# Redesigning a Nanobody Against a MarR Family Regulator

An aspartate, a charged residue among leucine and methionine neighbours, marked a mostly helical site on the target, a DNA-binding MarR family transcriptional regulator from Actinomycetes. Every structure and binding outcome described here came from computation, not experiment.

Target sequence: MSPNPTETPPEKSPDRLDRRQARRDGRPLPDGDIRARVQQVSIRQQLFERRLAAALEVDAAGLEAMDHLMTTGPTTPTELAHRLDISTAAMTLVLNRLEAAGHVRRDRHPSDGRKLVVTAAERSADLAYDRVRPLIDGIETLIAGLDETERRTVEGFLDGLLAAYDDATR

Starting nanobody: QVQLQESGGGLVQAGGSLRLSCAASAAIFRRGYVGWYRQAPGKERAAAAAAPDETIIYAADSVKGRFTISRDNAKNTVYLQMNSLKPEDTAVYYCAAKMIFLRSRTYWGQGTQVTVSS

Modelled complex:
Amino acid sequence: MSPNPTETPPEKSPDRLDRRQARRDGRPLPDGDIRARVQQVSIRQQLFERRLAAALEVDAAGLEAMDHLMTTGPTTPTELAHRLDISTAAMTLVLNRLEAAGHVRRDRHPSDGRKLVVTAAERSADLAYDRVRPLIDGIETLIAGLDETERRTVEGFLDGLLAAYDDATR
Amino acid sequence: QVQLQESGGGLVQAGGSLRLSCAASAAIFRRGYVGWYRQAPGKERAAAAAAPDETIIYAADSVKGRFTISRDNAKNTVYLQMNSLKPEDTAVYYCAAKMIFLRSRTYWGQGTQVTVSS
Repeated sequence: MSPNPTETPPEKSPDRLDRRQARRDGRPLPDGDIRARVQQVSIRQQLFERRLAAALEVDAAGLEAMDHLMTTGPTTPTELAHRLDISTAAMTLVLNRLEAAGHVRRDRHPSDGRKLVVTAAERSADLAYDRVRPLIDGIETLIAGLDETERRTVEGFLDGLLAAYDDATR
Repeated sequence: QVQLQESGGGLVQAGGSLRLSCAASAAIFRRGYVGWYRQAPGKERAAAAAAPDETIIYAADSVKGRFTISRDNAKNTVYLQMNSLKPEDTAVYYCAAKMIFLRSRTYWGQGTQVTVSS
């Protein structure tokens, strides 16, 4: 007769932190290897962007255009082309695909009828945001679990890391 | 068009309370992570409290238990209830919305002065 193990309640874990050990290729990253963790953040961001583009059925240029429209608001095709660093002809092709897929609409500018203004369709913007929101909420929950000393330490490290990149790309 | 508008600041005695309001456009309110920041004289602007949605609420350690953030989705408004105010809470309070997708953009309100006298 197997004794039923008495379940000792686990020690209370932090309410707001997920401290799962970071992994690469199914293996835990070494303790203290902060540089590897920084690299994995970049890799995970790129993966997330590819999955988001696939879920929205857009290509990379389409995703970048939607990003600008959702974060900046209605924008002319010329300004979008400049922001994406592509020709206006290439931007027109991107916008044609986005409009045919129902992601954007083009309307006359309210103060200058010669211009067109591109707007993200509300349903598409909502779907895109809903895909991104769990990542945002996870990050913000993690940040909210930091006390002020921890937050200052993390900010100091990240500021130093950004400065190292700026120095290296001078 | 007004994107974020703070109200409710003013002068209050230590131990008193104030409620700040931040009215946002519908688009910003639906897709922005809305928070409150404050900037005391001679200091850098720092986060005070934020509520990305109704279930995730953050408050800085210096104000935990005293400041409460809430949302009214029908009015596209975020509130900061500030209780047990101290002179060190004196600052300009800013509402901010971080429009987060792939590249963040932050919209800032004009700021509202809160002054706590001893």

Numbering runs sequentially along each chain, without antibody conventions. The aspartate, target D67, initially hydrogen-bonded to the backbone of the binder's CDR3 loop, while CDR1 arginines paired with target E122 and D126. Each trial mutated the working design, the best binder so far.

## Trial 1: R31→H, Y58→A, L102→N

Binder R31 had formed salt bridges with target E122 and D126, Y58 had touched target A144, and L102 had nestled against target E49, L52, L63 and D67. The model said these mutations greatly weakened the interface, and they were dropped. The variant could not be placed reliably, leaving the cause unresolved.

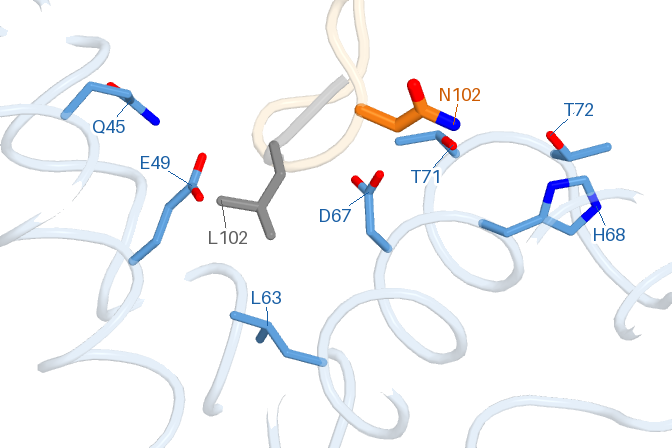
L102→N overlaid on the earlier pose, with the old side chain gray, the new one orange, and target residues including E49, L63 and D67 blue. Throughout, dashed lines are the polar contacts of just the one model drawn; the description keeps to bonds found in a majority of the models.

## Trial 2: R30→K, R31→Y, L102→I

Both binder arginines had paired with target E122 and D126, while L102 had lain against target L52 and L63. The set was flagged for a possible affinity gain and became the working design. K30 kept the salt bridges and I102 the packing. Y31 rested against target A125 and Y129 and hydrogen-bonded to D126. Its ring may have suited this partly nonpolar patch, though no mutation was isolated.

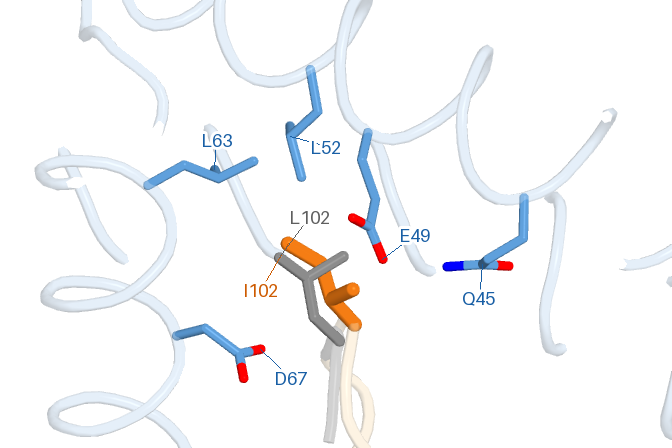
L102→I beside target E49, L52, L63 and D67.

## Trial 3: Y107→L

In CDR3, Y107 had touched target T71 and hydrogen-bonded to its backbone. The variant was predicted to bind about as well as the working design, which was retained. Leucine only grazed T71, suggesting that the tyrosine's bond contributed little.

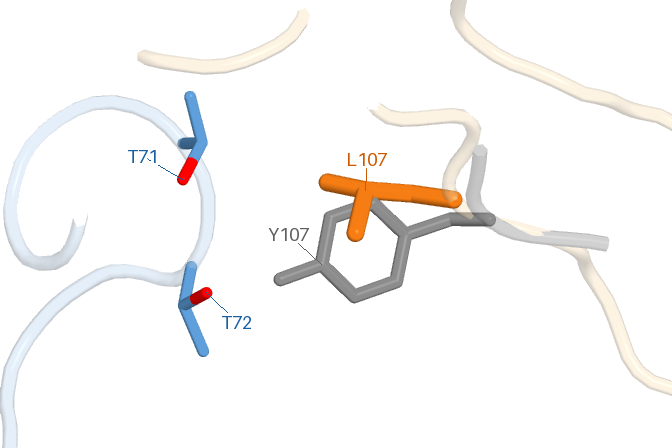
Y107→L beside target T71 and T72.

## Trial 4: Y31→K, Y58→R

Binder Y31 had contacted target A125, D126 and Y129, whereas Y58 in CDR2 now lacked a stable partner. The model indicated a weaker interface, and the pair was discarded. K31 formed a salt bridge with target D126, but CDR3 lost backbone hydrogen bonds to target D67, perhaps outweighing the new charge pair.

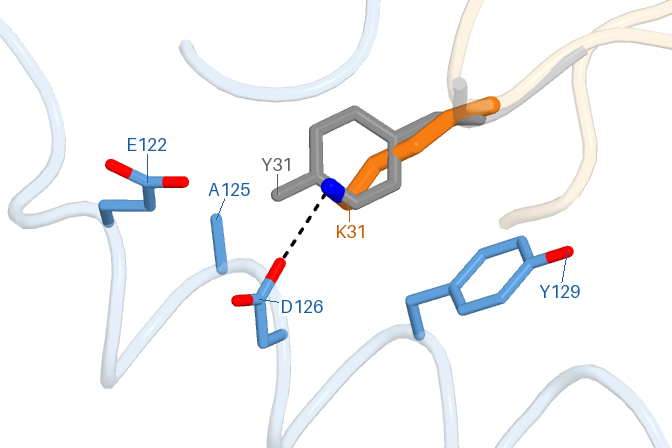
Y31→K beside target E122, A125, D126 and Y129.

## Trial 5: Y31→F, I56→H, R105→S

Binder Y31 had hydrogen-bonded to target D126, I56 had brushed target D137, E140 and T141, and R105 had leaned on target T71. A possible affinity loss was flagged, so the working design stood. The pose shifted, H56 and S105 made no lasting contacts, and binder Y107 left T71. F31 touched target M70, A125 and Y129 but lacked a hydroxyl for D126. Any of these losses could have mattered.

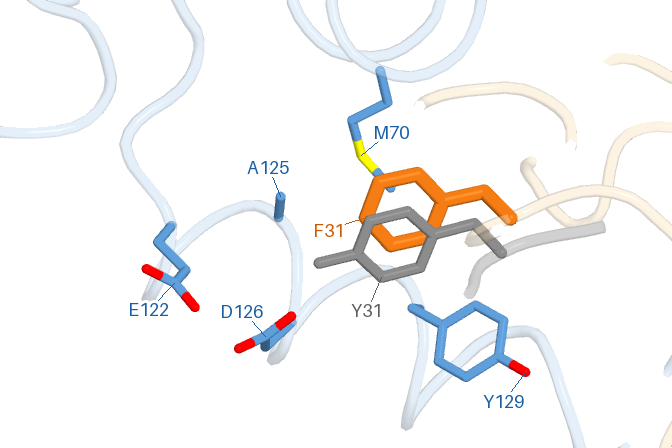
Y31→F beside target M70, A125, D126 and Y129.

## Trial 6: R103→T

In CDR3, R103 had held target D67 through a salt bridge and a backbone hydrogen bond. The variant was predicted to be a stronger binder and became the working design. Threonine kept the backbone bond and replaced the salt bridge with a side-chain hydrogen bond. A short side chain gives up less freedom on binding than arginine does, which may explain the gain.

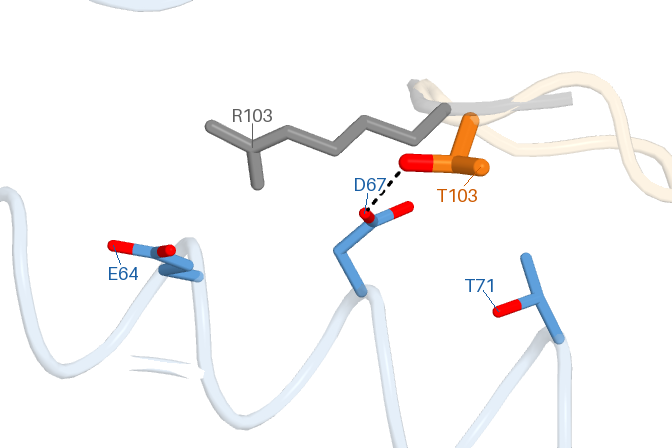
R103→T beside target E64, D67 and T71.

## Trial 7: Y33→L, F101→L

Binder Y33 had touched target I136 and E140 and hydrogen-bonded to D137. F101 had sat among target L52, D67, M70, A128 and V132. According to the model, the pair severely weakened the interface, and it was rejected. L33 retained only target E140, and L101 reached only target M70 and T71. Leucine was probably too small to replace the phenyl ring, although either mutation could have contributed.

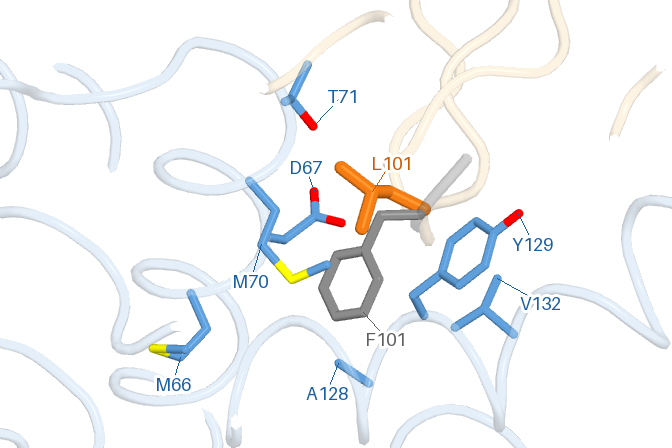
F101→L beside target M70, T71, A128 and V132.

## Trial 8: Y33→D, R105→H

In CDR1, Y33 had contacted target I136, D137 and E140. In CDR3, R105 had touched target T71 while lying near the like-charged target R83. The pair was flagged for a possible affinity gain and carried forward. In a shifted pose, D33 formed a salt bridge with target R133, and H105 lay against target T71 and T72. The new attraction, relief of repulsion, or both may have helped.

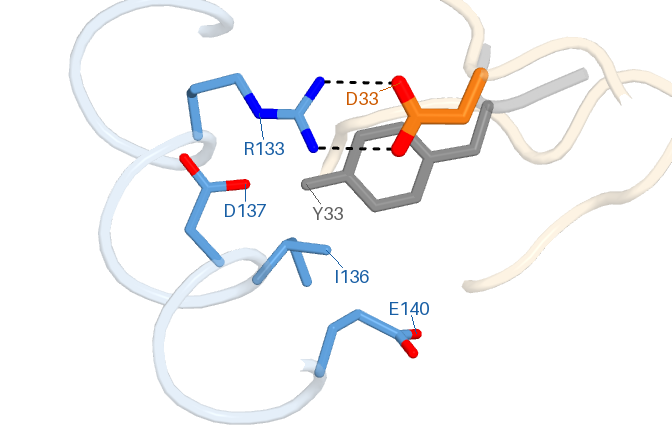
Y33→D beside target R133, I136, D137 and E140.

## Trial 9: I100→L, F101→L

Binder I100 had covered target Y129, V132, R133 and I136, and F101 had spanned target M70, T71, A125, A128 and Y129. The variant was predicted to bind far more weakly and was set aside. L100 kept only target I136, L101 met target D67, M70 and V132, and the binder moved, losing its D33 salt bridge. Shape apparently mattered here as well as hydrophobicity.

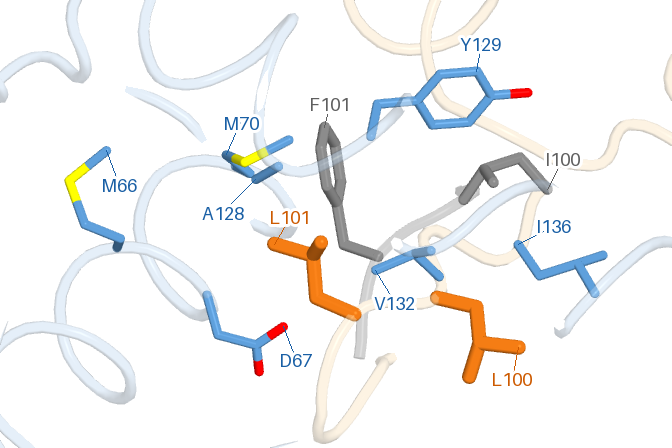
I100→L and F101→L beside target M70, Y129, V132 and I136.

## Trial 10: I102→N, T103→L

Binder I102 had fitted against target E49, L52 and L63, and both mutated residues had hydrogen-bonded to target D67. The model reported a much weaker interface, and neither mutation was kept. The pose changed, leaving N102 at target T71 and L103 at target I136. Asparagine probably suited the leucine patch poorly, while leucine could not replace threonine's hydroxyl.

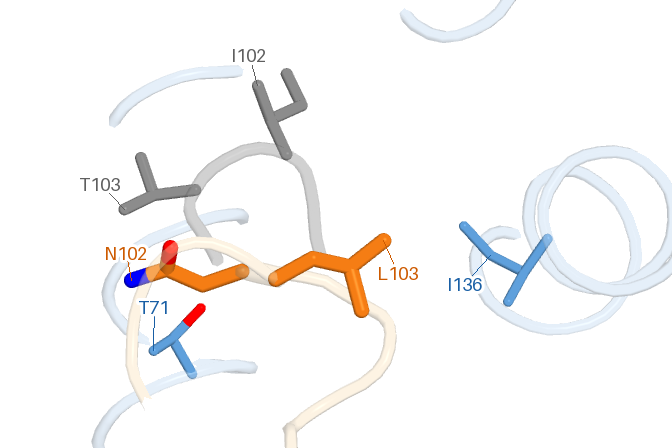
I102→N and T103→L near target T71 and I136, with the old binder overlaid on the new pose.

## Trial 11: S104→P

In CDR3, S104 had made no persistent target contact. The mutation was flagged as possibly neutral for affinity, and serine stayed. Proline also found no partner, and the loop seemingly tolerated its rigidity.

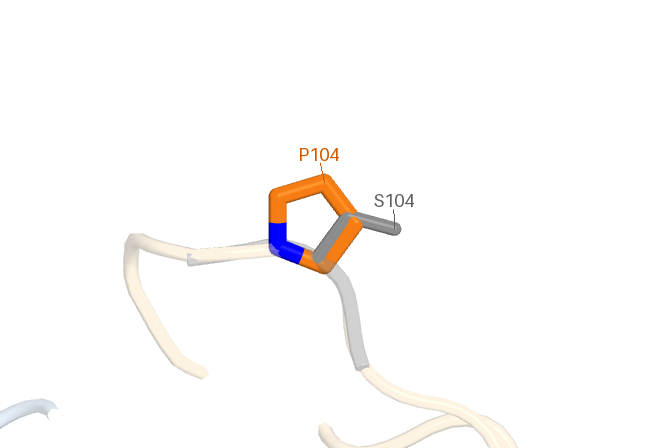
S104→P, with no target residue close enough to draw.

## Trial 12: I57→V, Y58→W

Neither CDR2 residue had steadily engaged the target. The variant was expected to bind about as well as the working design and was not adopted. V57 and W58 also remained unengaged, which probably made their size unimportant.

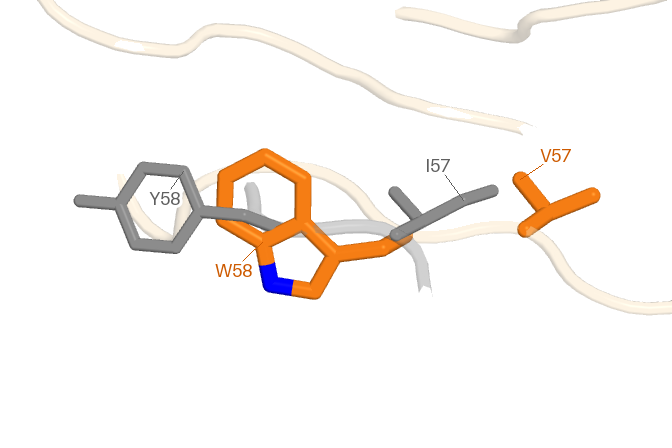
I57→V and Y58→W, with the old binder overlaid on the new pose and no target residue nearby.

## Trial 13: K30→Y, Y58→R

Binder K30 had formed salt bridges with target E122 and D126, while Y58 had no regular partner. The model said the pair greatly weakened the interface, and it was dropped. Y30 hydrogen-bonded to the same acids, but the pose shifted and binder D33 lost target R133. Because R58 remained unengaged, the missing charge at position 30 was the likelier cause.

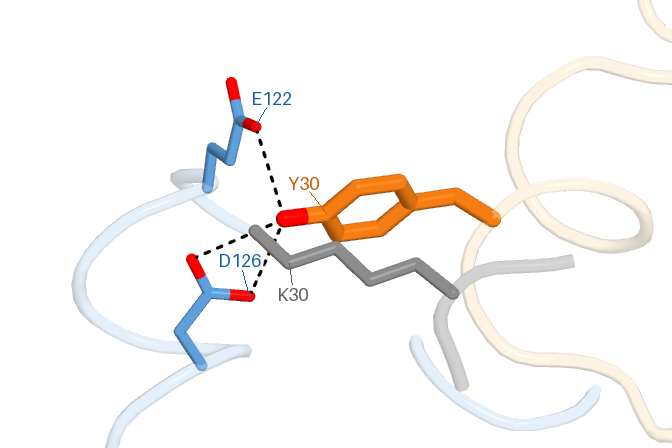
K30→Y beside target E122 and D126.

## Trial 14: Y58→F, F101→Y, I102→T

Binder Y58 had been free, F101 had reached from target M70 to Y129, and I102 had met target E49, L52 and L63. The set was flagged for a possible large affinity loss and discarded. In an altered pose, Y101 kept only target M70 and A128, T102 merely skimmed the surface, and F58 stayed free. Adding hydroxyls to largely nonpolar contacts was plausibly costly.

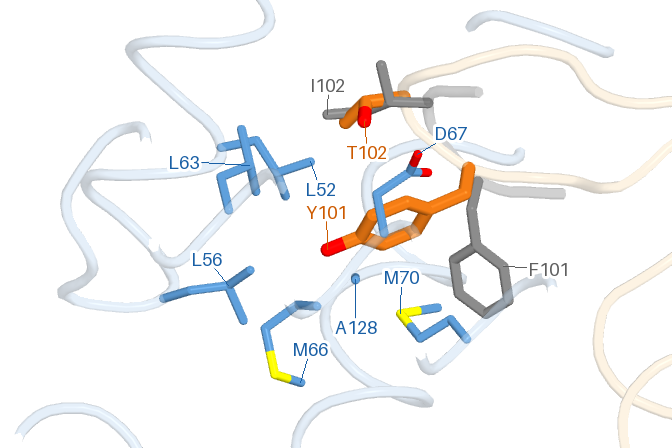
F101→Y and I102→T beside target L52, L63, M70 and A128.

## Trial 15: Y58→H

Binder Y58 had still lacked a lasting target contact. The variant was predicted to be about equally effective as a binder, and tyrosine remained. Histidine was likewise unengaged, consistent with a position outside the interface.

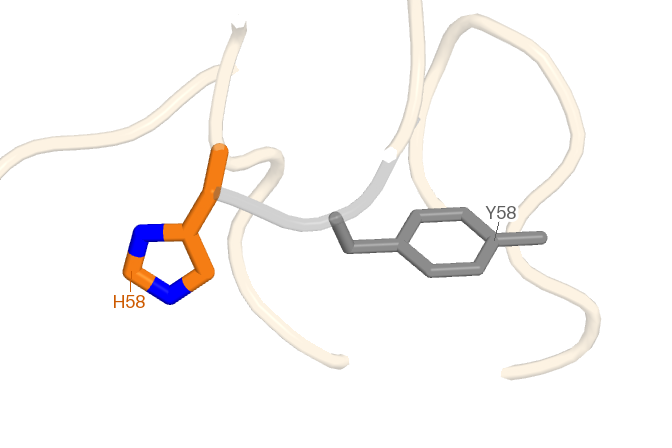
Y58→H, with the old binder overlaid on the new pose and no target residue nearby.

## Trial 16: Y31→L

Binder Y31 had rested against target A125, D126 and Y129, hydrogen-bonding to D126. The model indicated a far weaker interface, and the mutation was rejected. No dependable pose emerged, but this isolated change suggested that the ring, its hydroxyl or both were important.

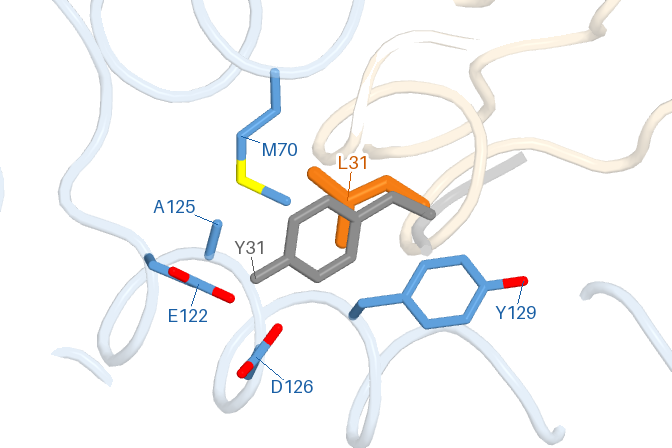
Y31→L with target M70, A125, D126 and Y129.

## The final design

The best design came from trial 8 and was predicted to bind far better than the start. It carried R30→K, R31→Y, Y33→D, L102→I, R103→T and R105→H.

Final sequence: QVQLQESGGGLVQAGGSLRLSCAASAAIFKYGDVGWYRQAPGKERAAAAAAPDETIIYAADSVKGRFTISRDNAKNTVYLQMNSLKPEDTAVYYCAAKMIFITSHTYWGQGTQVTVSS

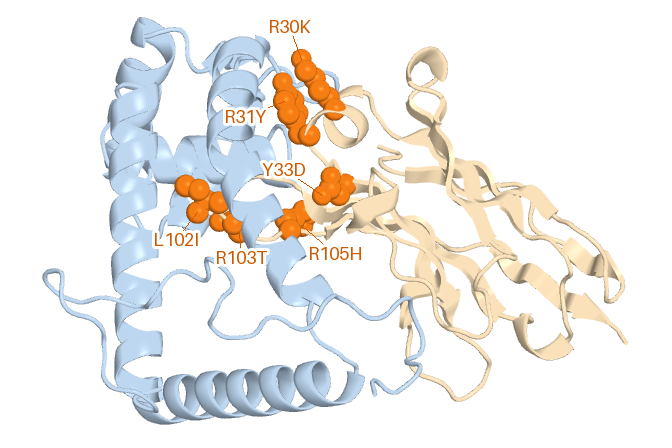
The final complex, with the target pale blue, the binder pale orange and the mutated side chains as orange spheres.

## What the target wanted

The predictions favored a hydrophobic CDR3 core of I100, F101 and I102, followed by a small hydrogen-bonding T103 at target D67. In CDR1, they favored a positive residue at 30 facing target E122 and D126, and tyrosine at 31. Binder D33, opposite target R133, and H105, against target T71 and T72, were favored as a pair. Binder positions 57, 58, 104 and 107 tolerated some substitution.

The predictions disfavored leucine at binder position 31. On the less direct evidence of combined mutations, they also argued against removing the charge at 30, replacing F101 with leucine or tyrosine, and placing a polar side chain at 102.